Our target is the bacterial Alkaline shock protein 23, with this sequence: MVNVADYTNKNLGKVEIAPEVLSVIAIIATSEAEGISGHFADLKNTNLEKINHKNFNKLLKIDAKEEGINIDVYCSLKHGTKISKAASNIQSAIFNSIKTMTAIELNQINVHITHITVEK

Our starting binder is a nanobody: EVQLVESGGGLVQAGGSLRLSCAASGFTLSRSFTYWYRQAPGKEREWVAAIDLLGYTYYADSVKGRFTISRDNSKNTVYLQMNSLKPEDTAVYYCNVNAFRLGSGPYDYWGQGTQVTVSS

Co-folded model of the target and the binder:
């Protein structure tokens, strides 16, 4: 259970944000990255209310520790994508989406490129 | 272009009710966090309520049980139902929407405000 109220700086007081809210933000941010493939790519233009975040339990992990909130993302990229640039863009998208929407500053965002997909 | 328009403010006697609206155009509220803030003369702007992209709602202690935030995605509008109003609730109420897009940066949209005046 993630108790994230203490991490926000939007002056909300002690508000507990449900972990699935952070997950959905990160899933959306990842899905919009250039070069993304696989399950995350299937979400482009999906209605948010119909996203089943349970399908991403193995691909996105949120860990709240004393030093802050860490996220690990496991994703694939299309053949020919510059891996280091795509990983950096995914990190930035997740960090800034969560910070902008919730004021939470994530501690670590680890992007794991698990495989490269052939075109399609 | 993105526009937020608040409405529904006015003069009401203590104990009365008002419903504020924040209608968005050029932007989809269901992919963002929407906040209500208020600012009384000579005071700092303070947070009142929020609704997240999954529909969870959050309230400041001073309004809990009296105010209800909601969203109608089909009308791209967020509401603040204010019941049991007190003179202390007198303020300009602002709608604030936060979103992020990779490549464009953060978006922090504010409406122009709607005045709520609660007389004793």
């Amino acid at each position: 259970m993630v108790n994230v109220a203490d991490y926000t700086n939007k002056n909300l007081g002690k508000v507990e944000i449900a972990p699935e809210v952070l997950s959905v933000i990160a899933i959306i941010a990842t899905s919009e990255a250039e070069g993304i493939s696989g399950h995350f790519a299937d979400l482009k233009n999906t209605n948010l209310e119909k996203i089943n975040h349970k399908n991403f339990n193995k691909l996105l992990k949120i860990d709240a520790k004393e030093e802050g909130i860490n996220i690990d993302v496991y994703c694939s990229l299309k053949h020919g994508t510059k891996i280091s640039k795509a990983a950096s863009n995914i990190q930035s998208a997740i960090f800034n989406s969560i910070k902008t929407m919730t004021a939470i500053e994530l501690n670590q965002i680890n992007v794991h490129i698990t495989h490269i997909t052939v075109e399609k | 272009e993105v526009q937020l328009v608040e409405s529904g403010g006015g003069l009401v006697q203590a104990g009365g009710s008002l419903r504020l609206s924040c209608a968005a155009s050029g932007f989809t509220l269901s992919r963002s966090f929407t906040y209500w803030y208020r600012q009384a003369p000579g005071k700092e702007r303070e947070w009142v309520a929020a609704i997240d992209l999954l529909g969870y709602t959050y309230y400041a202690d001073s309004v809990k049980g009296r105010f209800t935030i909601s969203r109608d995605n089909s009308k791209n509008t967020v509401y603040l139902q204010m019941n049991s109003l007190k003179p202390e609730d007198t303020a300009v109420y602002y709608c604030n929407v936060n979103a992020f897009r990779l490549g464009s940066g953060p978006y922090d949209y504010w409406g122009q405000g709607t005045q709520v005046t609660v007389s004793s």

We number residues sequentially along each chain, without an antibody numbering scheme. All the structures are computer models of the complex, and every binding outcome is a prediction drawn from them.

The site combines helices and loops. The binder's CDR1 and CDR2 cover a hydrophobic patch around the target's Val21 and Ile25, while CDR3 lies near the target's Ser97 and Thr100. At the edge, the binder's Arg31 forms a salt bridge with the target's Glu32. Each variant makes one swap in the best design so far, which we call the baseline.

## Proline at 53

We begin with L53P in CDR2, where the binder's Leu53 rests against the target's Ile25 and Leu48. This variant's predicted binding is far weaker than the baseline's. The model cannot place it reliably. Proline shortens the side chain's reach and constrains the backbone, and either could disturb the loop.

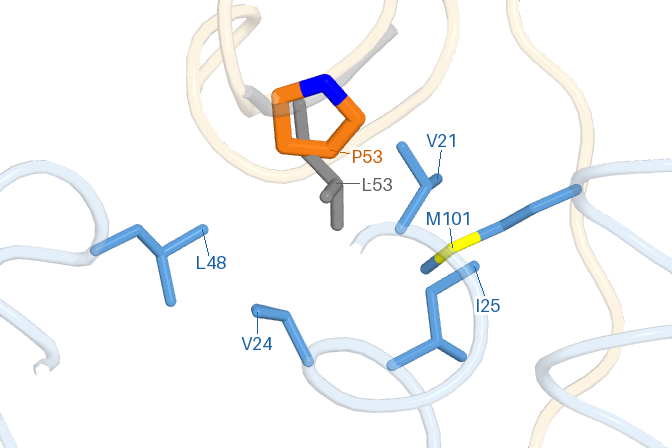
L53P overlaid on the earlier pose, with the old side chain gray, the new one orange, and target residues including Ile25 and Leu48 blue. In every panel, a dashed line is a polar contact in that particular model; a bond that most other predictions lack is treated as absent in the text.

## Isoleucine at 52

Next door, D52I replaces an aspartate that touches the target's Val21. The binder bearing it is predicted to stick far worse than the baseline, and no dependable pose emerges. A hydrophobic residue beside valine sounds sensible, so the contact alone does not explain this. Perhaps the aspartate helps shape CDR2.

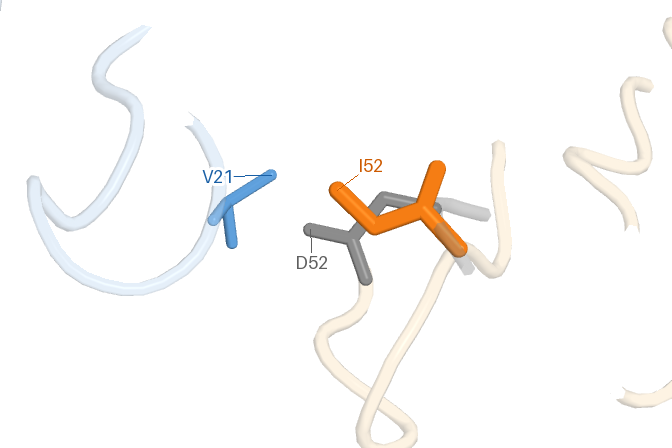
D52I beside the target's Val21.

## Tyrosine at 33

F33Y adds a hydroxyl to a CDR1 ring that meets the target's Val21, Ile25, Met101 and Thr102. The computed verdict is strongly unfavorable, with the binder's placement left uncertain. This largely nonpolar spot may offer the hydroxyl neither room nor a partner.

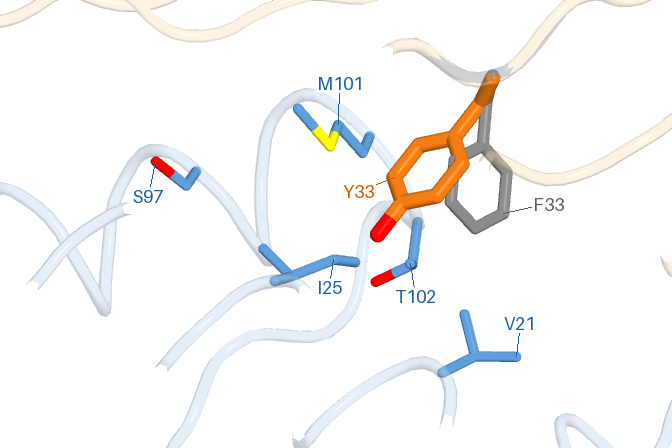
F33Y overlaid on the earlier pose, among the target's Val21, Ile25, Met101 and Thr102.

## Glutamine at 33

F33Q trades that same ring, in the same patch, for a flexible amide. The model says this likely diminishes binding sharply, and it finds no convincing arrangement. Together with tyrosine, this suggests that polar groups are poorly tolerated here.

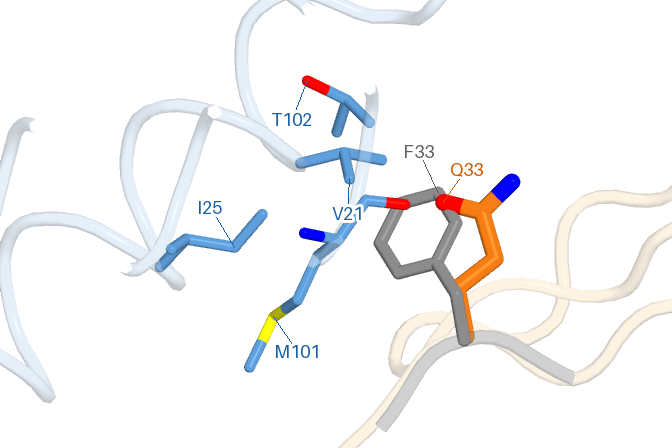
F33Q overlaid on the earlier pose, near the target's Val21, Ile25, Met101 and Thr102.

## Aspartate at 100

Moving to CDR3, we have F100D. The binder's Phe100 lies against the target's Asn96, Ser97 and Thr100. Predicted binding is much weaker than the baseline's, and there is no trustworthy complex to inspect. Although those neighbors are polar, aspartate probably sacrifices a broad contact surface and brings a charge that is costly to bury.

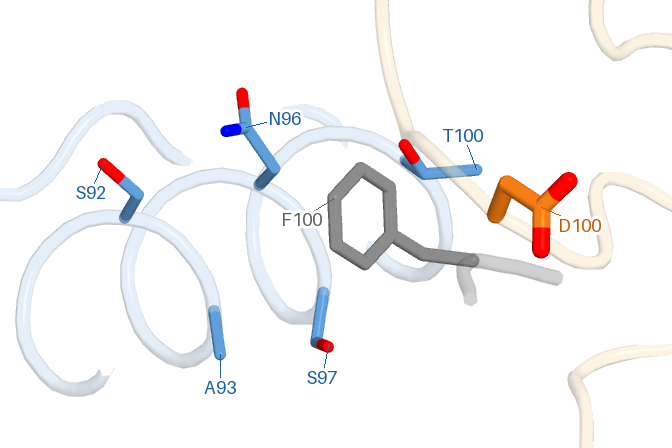
F100D overlaid on the earlier pose, facing the target's Asn96, Ser97 and Thr100.

## Phenylalanine at 58

Y58F removes the hydroxyl from a CDR2 tyrosine touching the target's Val15 and Ile17. We expect this binder to hold far less well than the baseline, and the model settles on no clear pose. The tyrosine shows no hydrogen bond to the target, so its contacts leave the loss unexplained.

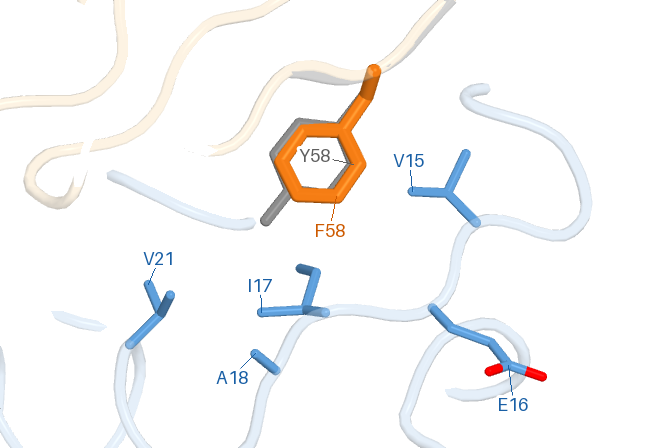
Y58F overlaid on the earlier pose, beside the target's Val15 and Ile17.

## Isoleucine at 53

L53I moves the branch point of the leucine that meets the target's Ile25 and Leu48. Here the predicted verdict is neutral. Isoleucine keeps Ile25 and exchanges Leu48 for Val24, so a similar hydrophobic side chain appears to serve where proline does not. We keep leucine.

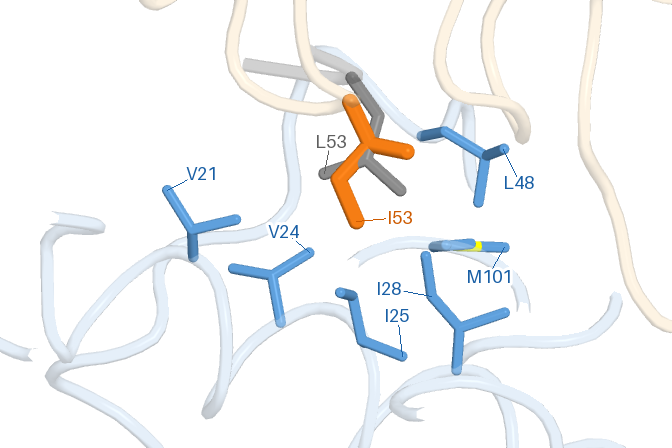
L53I with the target's Val24, Ile25 and Leu48.

## Arginine at 102

L102R changes a CDR3 leucine that only grazes the target's Asn89 and Ala93. According to the model, it likely enhances binding by a wide margin, and this variant becomes the baseline.

The binder's Arg102 forms a salt bridge with the target's Glu32, hydrogen-bonds to the backbone of Leu43 and Thr46, and lies along Lys44 and Leu48. Arginine suits such a spot, with a long stem for packing and a charged tip that donates hydrogen bonds.

The pose shifts as well. The binder's Arg31 gives up Glu32, but gains the target's Val24 and a hydrogen bond to the Leu48 backbone. The binder's Ser30 reaches Glu49, while its Phe33 loses Val21 and its Leu54 loses Val24. The gain plausibly reflects both the new anchor and this reseating.

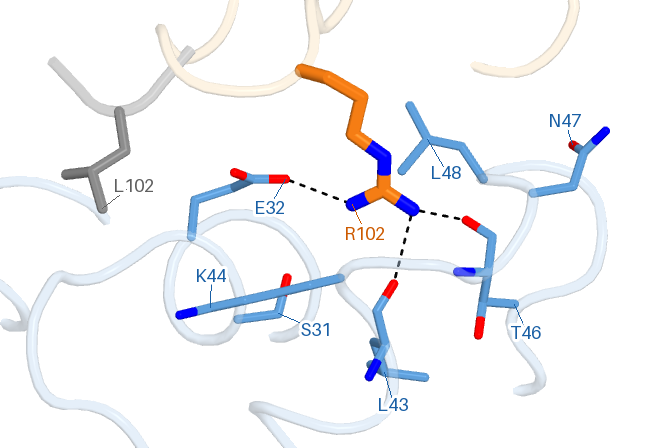
L102R, with the old binder laid onto the new pose, near the target's Glu32, Leu43, Lys44, Thr46 and Leu48.

## Phenylalanine at 58 with Arg102

We now apply Y58F to this baseline, where the binder's Tyr58 still touches the target's Val15 and Ile17. The variant's modelled binding is weaker than the baseline's. The ring keeps Val15 but exchanges Ile17 for Glu16. Among other rearrangements, the binder's Phe33 also loses Ile17, and its Tyr56 loses packing with Glu20. Tyrosine is preferred in both backgrounds, perhaps because its hydroxyl indirectly helps position this edge.

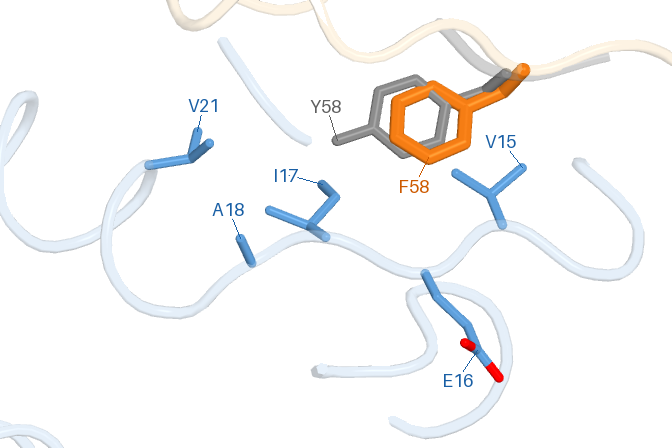
Y58F next to the target's Val15, Glu16 and Ile17.

## Histidine at 30

S30H enlarges a CDR1 serine that contacts the target's Glu49. The resulting binder is predicted to stick about as well as the baseline. Histidine touches the same glutamate and adds no new interaction, suggesting some freedom here. Serine stays.

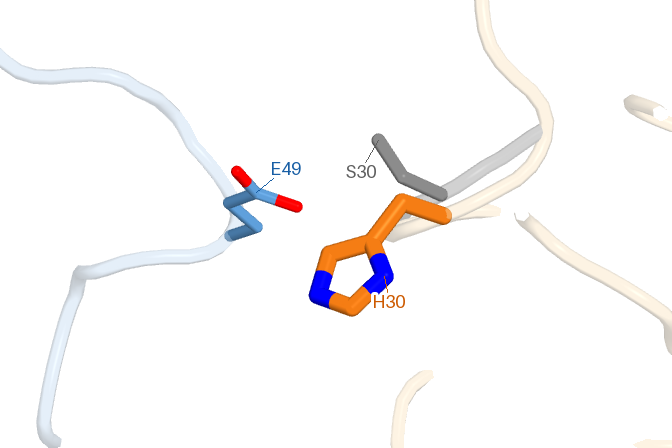
S30H beside the target's Glu49.

## Isoleucine at 100

Next is F100I. In the shifted pose, the binder's Phe100 sits among the target's Ile25, Ile28, Ser97 and Met101. The computed verdict is unfavorable. Isoleucine keeps Ile28 and Met101 and finds Leu48, but loses Ile25 and Ser97. The smaller side chain apparently cannot span what the ring covers.

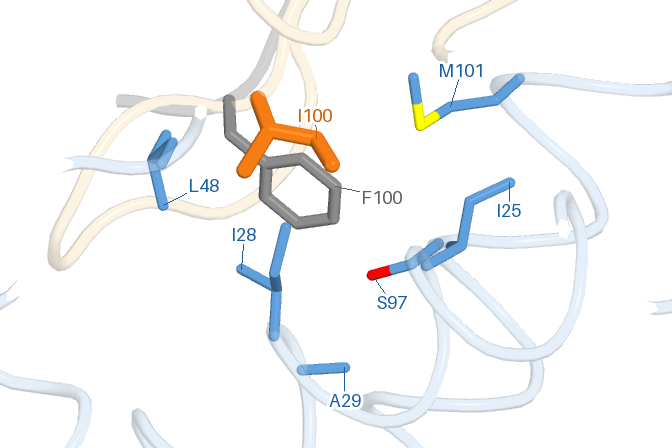
F100I among the target's Ile25, Ile28, Leu48, Ser97 and Met101.

## Histidine at 33

F33H alters the ring that now touches the target's Ile17, Met101 and Thr102. The model indicates a likely steep drop in binding and gives no reliable placement. Histidine is aromatic but smaller and more polar, so, as with tyrosine and glutamine, polarity is a plausible culprit.

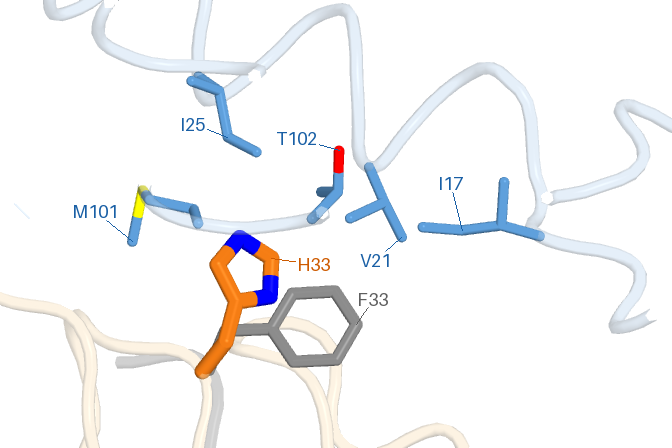
F33H overlaid on the earlier pose, near the target's Ile17, Met101 and Thr102.

## Glycine at 52

D52G removes the side chain with which the binder's Asp52 still meets the target's Val21. Predicted binding is far below the baseline's, and the pose is unresolved. Since isoleucine also fares badly, excess bulk cannot be the whole story. A structural role for aspartate would fit both swaps, though the contacts do not establish one.

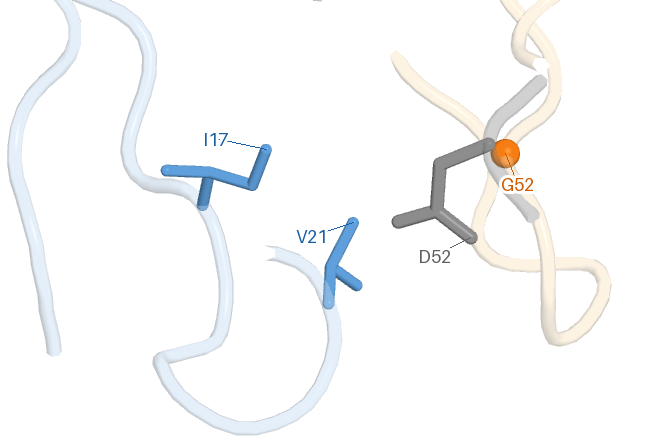
D52G overlaid on the earlier pose, with the target's Ile17 and Val21.

## Leucine at 100

F100L puts leucine in place of the ring touching the target's Ile25, Ile28, Ser97 and Met101. This binder is expected to stick much worse than the baseline. Leucine retains only Ile28 and Met101. Elsewhere, the binder's Leu53 loses Met101 and its Phe33 regains Val21. Hydrophobicity alone seems insufficient at 100, where the ring's breadth probably matters.

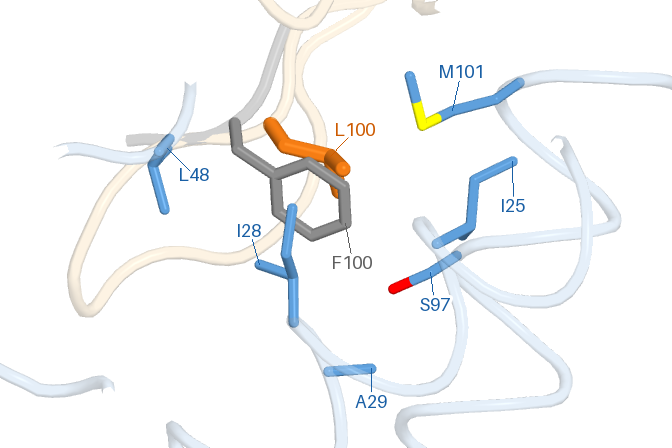
F100L with the target's Ile25, Ile28, Ser97 and Met101.

## Valine at 106

P106V replaces a CDR3 proline lying against the target's Ser97, Thr100 and Met101. The predicted verdict is favorable, and we carry valine forward alongside Arg102.

Valine touches the same residues, so the explanation may lie elsewhere. The binder's Phe100 gains the target's Ala29 and its Leu54 recovers Val24, although its Phe33 loses Met101. Releasing proline's backbone constraint may let the loops settle better while keeping a compact nonpolar contact.

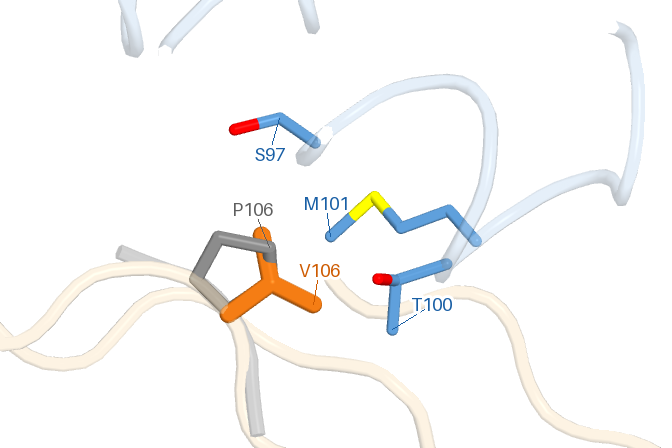
P106V against the target's Ser97, Thr100 and Met101.

## Histidine at 106

V106H replaces that valine, which meets the target's Ser97, Thr100 and Met101. The model says this likely diminishes binding relative to the baseline. Histidine loses Ser97, and the binder's Leu53 loses Met101. It also lifts proline's constraint, so backbone freedom is presumably useful only with a side chain that fits. We keep valine.

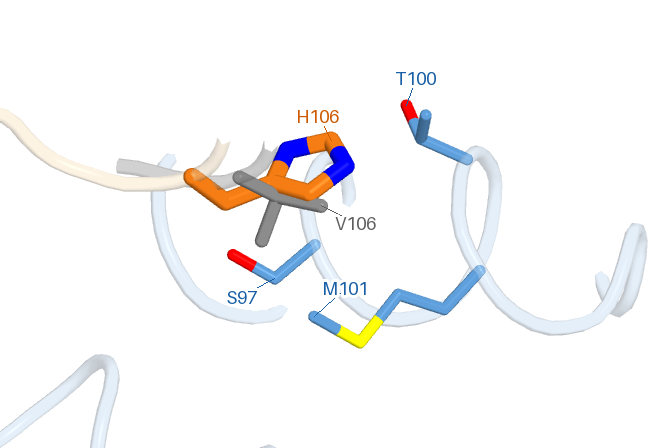
V106H beside the target's Ser97, Thr100 and Met101.

## What this target wants

The best design overall carries L102R/P106V. It has a confidently modelled interface and is predicted to bind far better than the start.

Its sequence is: EVQLVESGGGLVQAGGSLRLSCAASGFTLSRSFTYWYRQAPGKEREWVAAIDLLGYTYYADSVKGRFTISRDNSKNTVYLQMNSLKPEDTAVYYCNVNAFRRGSGVYDYWGQGTQVTVSS

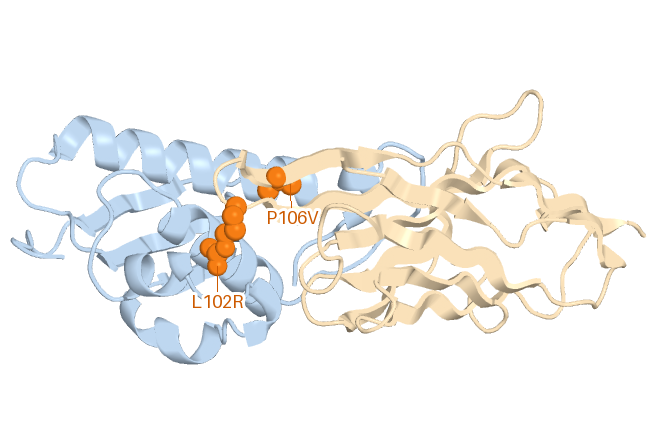
The final complex, with the target pale blue, the binder pale orange, and the L102R/P106V side chains as orange spheres.

The predictions favor a hydrophobic core with a polar anchor beside it. On the binder, that means phenylalanine at 33 against the target's Ile17 and Thr102, and phenylalanine at 100 spanning Ile25, Ile28 and Met101. Position 53 takes leucine or isoleucine, and compact, nonpolar valine does best among the residues tried at 106. The anchor is arginine at 102, reaching the target's Glu32 and nearby backbone.

They also favor keeping the binder's Asp52 and Tyr58, for less obvious reasons, while position 30 accepts serine or histidine. Its Arg31, Tyr35 and Tyr56 supply further hydrogen bonds, though no swap tests them.

What they tell us to avoid is added polarity at 33, smaller or charged replacements at 100, proline at 53 and histidine at 106.